Nanobody design against an FeS cluster biogenesis domain-containing protein

The target is an FeS cluster biogenesis domain-containing protein, or possibly one domain of it. The site spans a group of strands, neighboring loops and a helix bearing both charged and hydrophobic side chains.

Target sequence: MKYLIDAIMDIAKENPDGFTIELSTLLKVEKGFSIAYKETQNCFGVDGLEIVIEHAKRHGNVVGGWLNEDNNLFYFDSVKILEDEREAIRLGIENEQIAIFDLTNLRLIKL

Starting nanobody: QVQLVETGGGLVQPGGSLRLSCTASGYSISDHNMNWVRQAPGKGLEWLSGIILDKDRTYYVDSVKGRFTISRDNAKNTLYLQMNSLQPDDTAVYFCARLFQGPFYPGLEGYWGQGTQVTVSS

Modelled complex:
Amino acid sequence: MKYLIDAIMDIAKENPDGFTIELSTLLKVEKGFSIAYKETQNCFGVDGLEIVIEHAKRHGNVVGGWLNEDNNLFYFDSVKILEDEREAIRLGIENEQIAIFDLTNLRLIKL
Amino acid sequence: QVQLVETGGGLVQPGGSLRLSCTASGYSISDHNMNWVRQAPGKGLEWLSGIILDKDRTYYVDSVKGRFTISRDNAKNTLYLQMNSLQPDDTAVYFCARLFQGPFYPGLEGYWGQGTQVTVSS
Repeated sequence: MKYLIDAIMDIAKENPDGFTIELSTLLKVEKGFSIAYKETQNCFGVDGLEIVIEHAKRHGNVVGGWLNEDNNLFYFDSVKILEDEREAIRLGIENEQIAIFDLTNLRLIKL
Repeated sequence: QVQLVETGGGLVQPGGSLRLSCTASGYSISDHNMNWVRQAPGKGLEWLSGIILDKDRTYYVDSVKGRFTISRDNAKNTLYLQMNSLQPDDTAVYFCARLFQGPFYPGLEGYWGQGTQVTVSS
């Protein structure tokens, strides 16, 4: 856990605009749709990242993050990656998200 | 319709304690993450603490760790913030909130209460 948190915090420092990584490899996820799980909403900082990692290991094994420039806090998400847009939209609604992210086209899809 | 109502604010001397309550209606607080946020006079919003659906874990901004405790009573549909060792710079309007989220979304939109004033002064 400690090494993983440190590695992801280093990735966060280099990627304030956002990142999505698979936990087993720490490689960037570049395609598909990213849907955040409602259970880890509003997680930020090191304490929030620990929560997100623990959840992600039990679920999608993928973590996203971005710097919120309005408050200078680095936010993290436990996410599921899907290839199908319709299923991604359905899962986003099920998780009460106001948006999902299209990794392939680098855009938000408002729900 | 969702409503959040904060109570328990007031005037307290430095070093004192207060317990804030936030009663929700229109939904069950056991189904959503819940947060406390404050706004000091002339300042922006400062997120303080949250309780997370994943195992009901709690977390705090560093400035209140060890002094503030977030909790909830699901049977009463009520969120609490126990505030100890209060200092003058804790003076603010305190809000409870159910915040919305999405990837790359700021996380400050949501359902908010009207706030309760806490004043720490000798």

Residues are numbered sequentially along each chain, not by an antibody scheme. All structures and effects on binding are computed estimates, presumably reasonable but unmeasured. Each mutant is made from and compared with the incumbent, the best design so far.

Tyrosine in place of Pro103, in CDR3, is predicted to be tolerated, with no clear gain. The proline rests against the target's Ile100 and Phe101, while the tyrosine cannot be placed reliably. The starting design remains the incumbent.

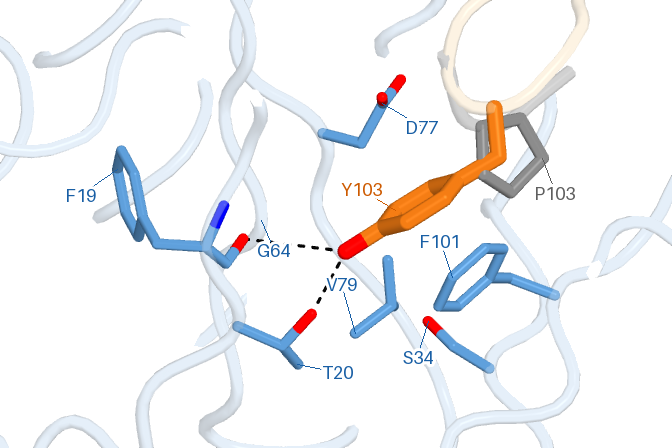
Tyrosine (orange) in place of Pro103 (gray), with target residues including Phe19, Ser34 and Phe101 in blue. Only one of the repeated predictions is pictured each time, with dashes for its possible hydrogen bonds; some don't hold up in repeat predictions, and the text doesn't count them.

Isoleucine in place of Asn33 in CDR1, with histidine in place of Leu99 in CDR3, has a negative predicted effect. Asn33 hydrogen-bonds to the backbone of target Gln41, and Leu99 lies against target Asn42. Isoleucine cannot make that side-chain bond, a plausible cost, but the new geometry is uncertain and either mutation could be responsible.

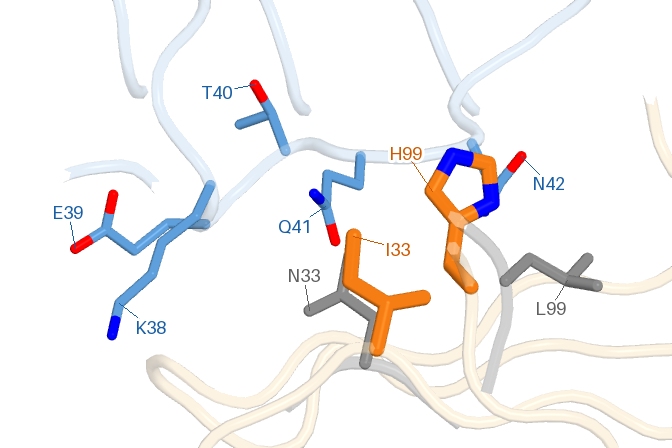
Isoleucine in place of Asn33 and histidine in place of Leu99, overlaid on the earlier pose beside target Lys38 through Asn42.

With valine in place of Leu53, in CDR2, predicted affinity is lower. The leucine leans on the target's Lys38 and Glu39. Valine's position is unresolved, though it may be too short to reach them.

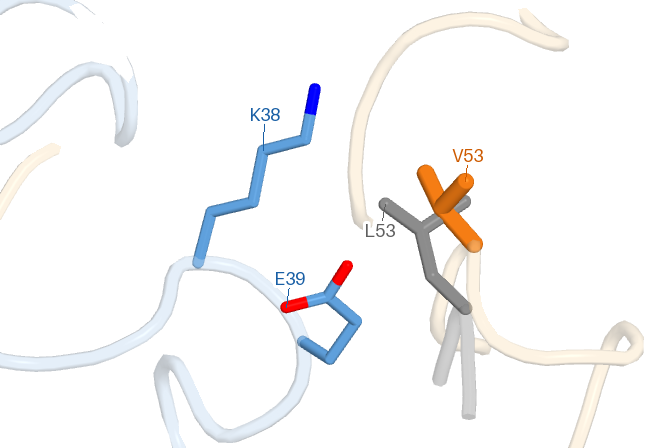
Valine in place of Leu53, beside target Lys38 and Glu39.

Leucine in place of Lys55, in CDR2, is predicted to be advantageous and is carried forward. The lysine puts a positive charge near target Arg58, whereas leucine only grazes that residue, so the benefit probably comes from relieving repulsion. Elsewhere, binder Arg57 gains packing against target Glu54, and binder Gln101 trades its hydrogen bond to the target's Asn42 backbone for contact with target Gln97.

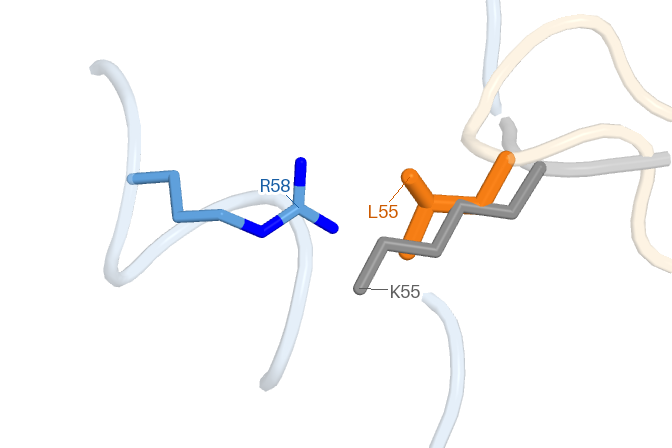
Leucine in place of Lys55, beside target Arg58.

Threonine in place of Ser28 in CDR1 and glycine in place of Phe104 in CDR3 are together predicted to be very damaging. Ser28 has no stable contact with the target, while Phe104 sits against target Trp66 and Phe101. Losing the ring may matter in this version of the loop, but neither new residue is placed reliably and their effects cannot be separated.

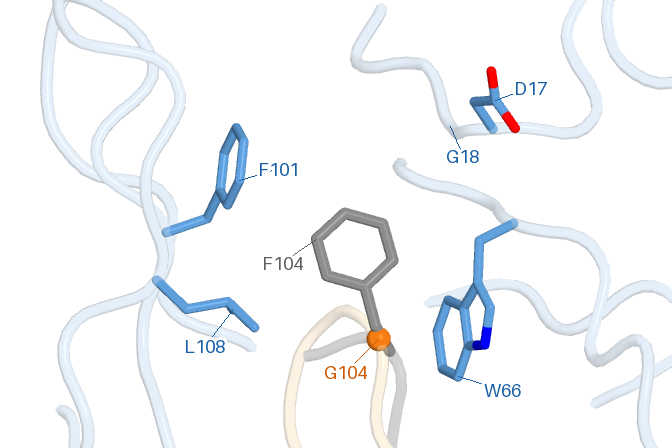
Glycine in place of Phe104, near target Gly18, Trp66 and Phe101.

For valine in place of Arg98 and arginine in place of Tyr105, both in CDR3, the predicted effect is negative. Arg98 forms a salt bridge with target Glu96, and Tyr105 covers target Ile98. The mutant's pose is uncertain; losing the bridge or bringing a charge to a hydrophobic patch could each contribute.

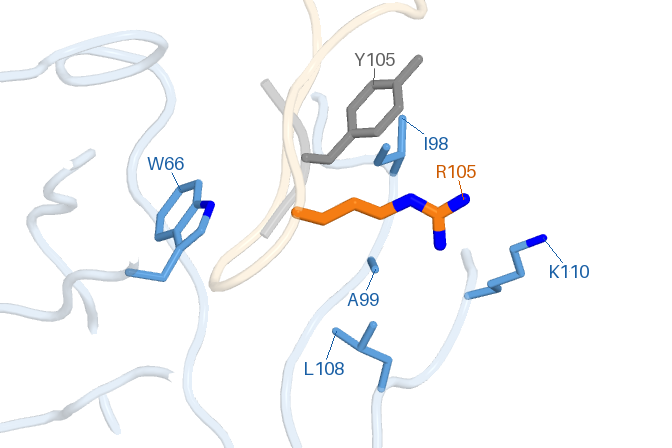
Arginine in place of Tyr105, near target Ile98, Leu108 and Lys110.

Aspartate in place of Asn35 in CDR1, with isoleucine in place of Arg98, lowers predicted affinity. Asn35 only brushes target Gln41 and Asn42, and the new contacts are unclear. The bridge to target Glu96 is again impossible, but a poorly solvated aspartate could equally be the cause.

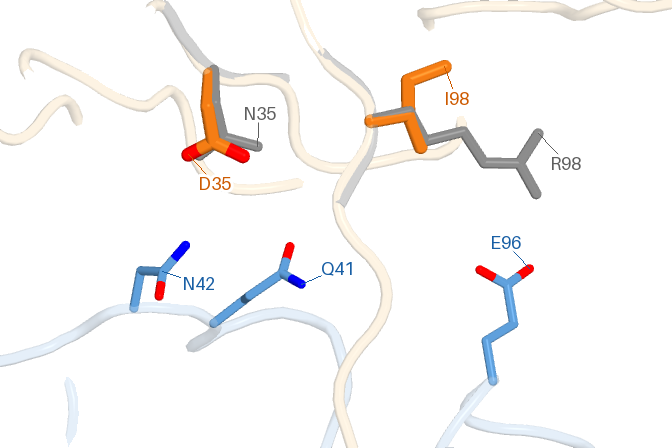
Aspartate in place of Asn35 and isoleucine in place of Arg98, overlaid on the earlier pose near target Gln41, Asn42 and Glu96.

Glycines in place of both Phe104 and Pro106, in CDR3, have a positive predicted effect, and this mutant becomes the incumbent. The phenylalanine's packing against target Trp66 and Phe101, and the proline's against target Asn68, give way to glancing contacts with Trp66 and Asn68. However, the backbone of binder Asp31 gains a hydrogen bond to target Lys38, and framework Trp47 reaches target Asn71 and Leu73. Binder Tyr59 and Gln101 lose contact with target Cys43 and Gln97, respectively. A more flexible loop may let the nanobody settle differently, and the effect of glycine at 104 appears to depend on what accompanies it.

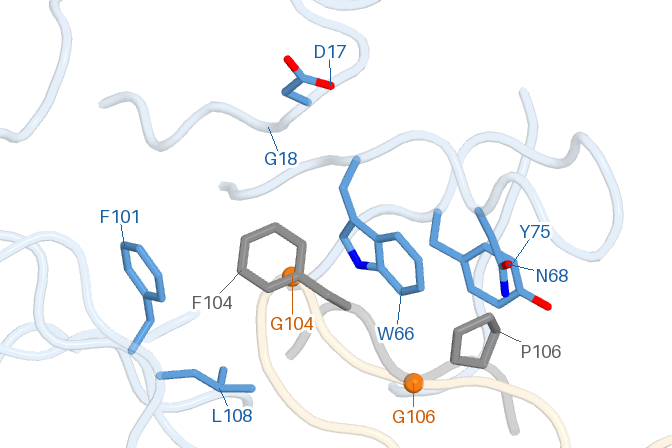
Glycines in place of Phe104 and Pro106, near target Trp66, Asn68 and Phe101.

With valine in place of Ile52, in CDR2, predicted affinity is higher, and the mutation is kept. Isoleucine touches target Thr40, Cys43 and Ile51, of which valine retains only Ile51. Meanwhile binder Leu53 gains a backbone-to-backbone hydrogen bond with target Glu39, and binder Tyr59 recovers its contact with Cys43. The smaller side chain may let the backbones approach more closely.

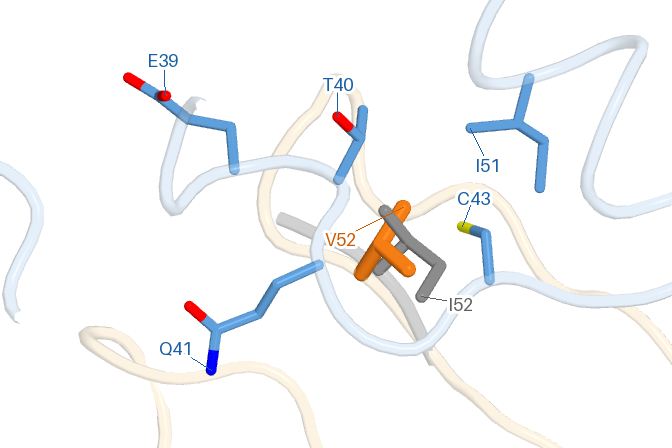
Valine in place of Ile52, near target Glu39, Thr40, Cys43 and Ile51.

Leucine in place of Thr58, in CDR2, is predicted to be strongly damaging. Threonine hardly reaches target Ile51 and leucine has no dependable placement, so the contacts do not explain the loss.

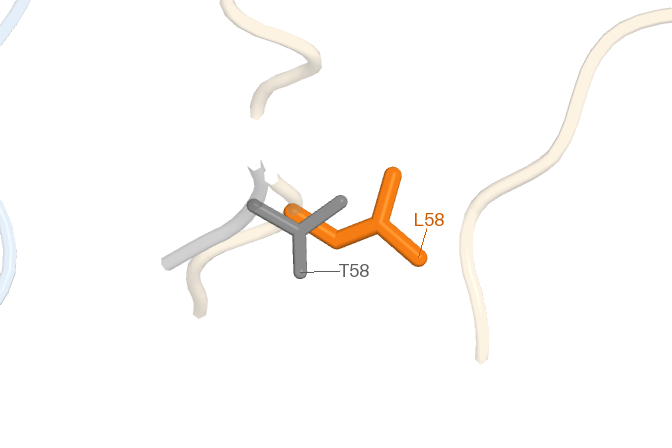
Leucine in place of Thr58, with no target residue close enough to draw.

Isoleucine in place of Arg57 in CDR2, with arginine in place of Gln101 in CDR3, gives much lower predicted affinity. Arg57 lies on target Ile51 and forms a salt bridge with target Glu54. Gln101 sits against target Gln41 and hydrogen-bonds to the target's Asp77 and the backbones of its Asn42 and Ile98. The mutant's pose is unresolved, but isoleucine cannot keep the bridge, and arginine may be too long for the glutamine's polar niche.

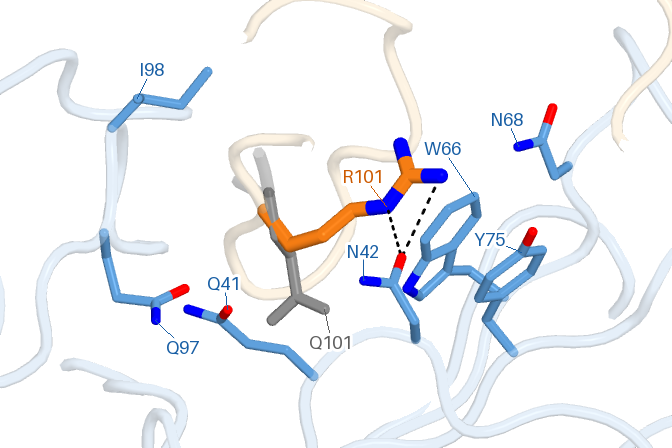
Arginine in place of Gln101, near target Gln41, Asn42, Trp66 and Ile98.

For glutamine in place of Val52 and asparagine in place of Tyr105, the predicted effect is strongly negative. The valine contacts target Ile51, and the tyrosine target Ile98 and Leu108. Neither replacement is confidently positioned, though polar amides presumably suit these hydrophobic partners poorly.

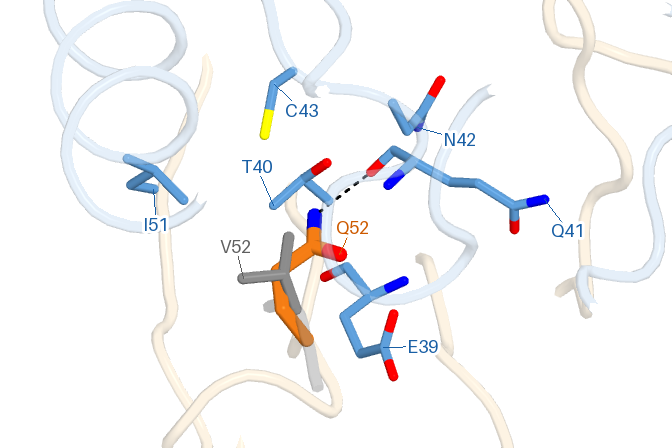
Glutamine in place of Val52, near target Thr40, Cys43 and Ile51.

Aspartate in place of Asn33 is predicted to be highly damaging. In the incumbent, this asparagine hydrogen-bonds to the target backbone at Lys38, Glu39 and Gln41. Aspartate's pose is uncertain, but it has nearly the same shape, which suggests that losing the amide donor or placing a negative charge near backbone carbonyls is the problem.

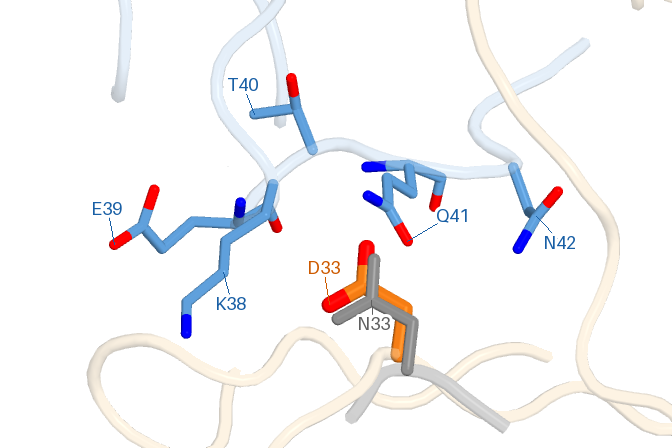
Aspartate in place of Asn33, beside target Lys38 through Asn42.

Serine in place of Pro103, with phenylalanine in place of Gly104, raises predicted affinity, and both are carried forward. The proline rests on target Ala99, Ile100 and Leu108. Serine keeps the Ile100 contact, hydrogen-bonds to the backbone of target Ser34, and pairs its own backbone with that of Ala99. Where glycine only skims target Trp66, the restored ring meets target Gly18, Trp66 and Phe101. Serine offers a hydroxyl and a backbone NH that proline lacks, but the gain could come from either mutation or both.

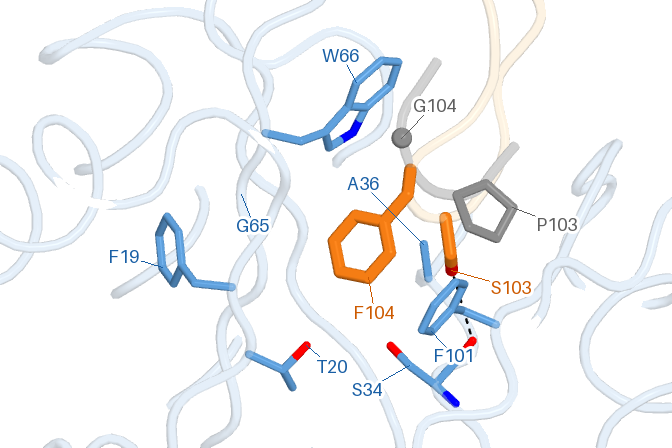
Serine in place of Pro103 and phenylalanine in place of Gly104, near target Ser34, Trp66 and Phe101.

Serine in place of Gly106 has a negative predicted effect. Glycine hydrogen-bonds to target Asn68 through its backbone, and serine also bonds to Asn68, so the contacts explain little. The loop may prefer a conformation that glycine adopts more easily.

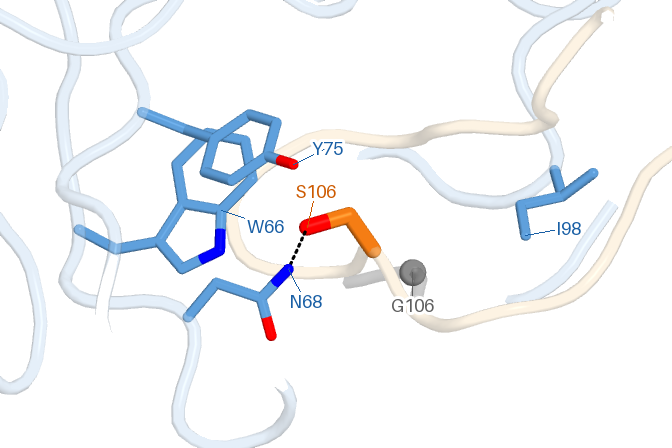
Serine in place of Gly106, near target Trp66, Asn68 and Tyr75.

Phenylalanine in place of Tyr59 in CDR2 and isoleucine in place of Leu108 in CDR3 are predicted to be advantageous together, giving a new incumbent. Phenylalanine gives up the tyrosine's hydrogen bonds to the target backbone from Asn42 to Phe44, yet stays against target Cys43, Phe44, Asp47, Gly48 and Ile51. The leucine scarcely meets target Asn71, while isoleucine packs against both it and target Asp70. Binder Phe104 also gains contact with target Gly65, and binder Arg98 loses its bridge to target Glu96. Better packing may outweigh the lost polar bonds, though neither mutation is isolated.

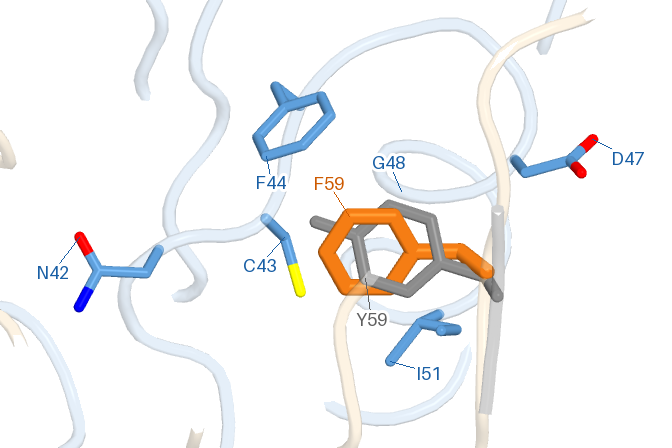
Phenylalanine in place of Tyr59, near target Cys43, Phe44 and Ile51.

With tyrosine in place of Ile108, predicted affinity is essentially unchanged, and the incumbent stays. Tyrosine keeps contact with target Asn71 but not Asp70. Among other shifts, binder Arg98 regains its bridge to target Glu96 and binder Gln101 reaches target Tyr75, while binder Trp47 leaves Asn71 and binder Leu99 loses a backbone hydrogen bond to target Asn42. These changes plausibly cancel.

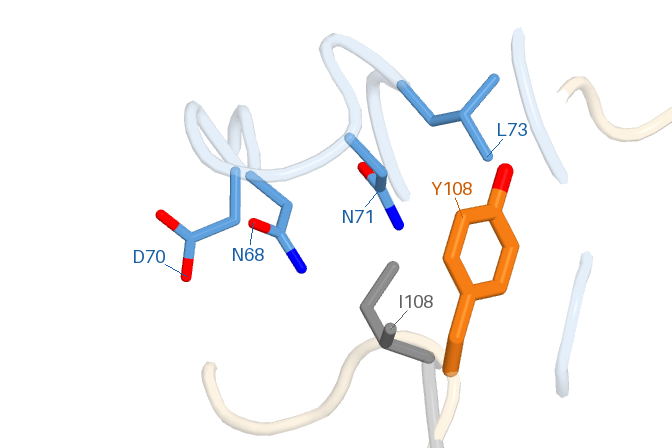
Tyrosine in place of Ile108, near target Asn68, Asp70, Asn71 and Leu73.

The best design overall differs from the start by Val52, Leu55, Phe59, Ser103, Gly106 and Ile108. Its predicted affinity is far higher, and its interface is modelled with confidence.

Final nanobody: QVQLVETGGGLVQPGGSLRLSCTASGYSISDHNMNWVRQAPGKGLEWLSGIVLDLDRTFYVDSVKGRFTISRDNAKNTLYLQMNSLQPDDTAVYFCARLFQGSFYGGIEGYWGQGTQVTVSS

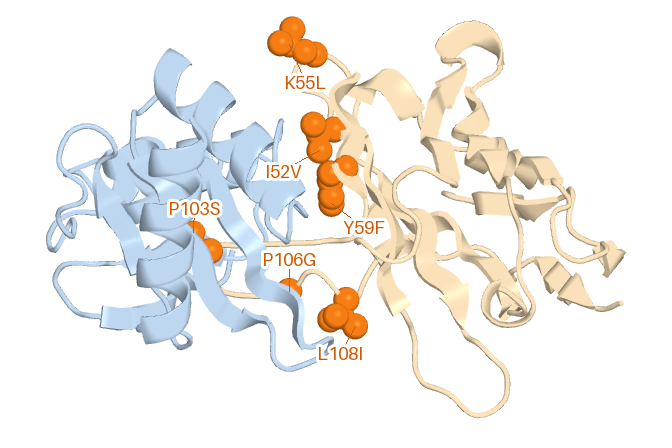
The final complex, with the target pale blue, the binder pale orange and side chains that differ from the start as orange spheres.

Against this target, the predictions favor a binder that hydrogen-bonds to exposed backbone, using neutral amides at binder positions 33 and 101 and a small polar residue at 103. The evidence is most direct for Asn33. They also favor aromatic rings on the hydrophobic patches: binder Trp47 and Phe59 around target Phe44, binder Phe104 on target Trp66 and Phe101, and binder Tyr105 on target Ile98. Position 59 can do without a hydroxyl, and the ring at 104 can be spared when 106 is glycine, although the best design has it.

Along the helix, the favored design matches charges, pairing binder Asp54, Arg57 and Lys65 with target Arg58, Glu54 and Asp47, respectively. Elsewhere on the binder, the predictions prefer compact valine at 52, leucine at 53, threonine at 58, glycine at 106 and a sizeable hydrophobic or aromatic residue at 108. They argue against a positive charge at 55 or a negative one at 33 and, less certainly because the mutations come in pairs, against replacing Arg98 with a hydrophobic residue, Gln101 with arginine, or Tyr105 with a nonaromatic polar residue.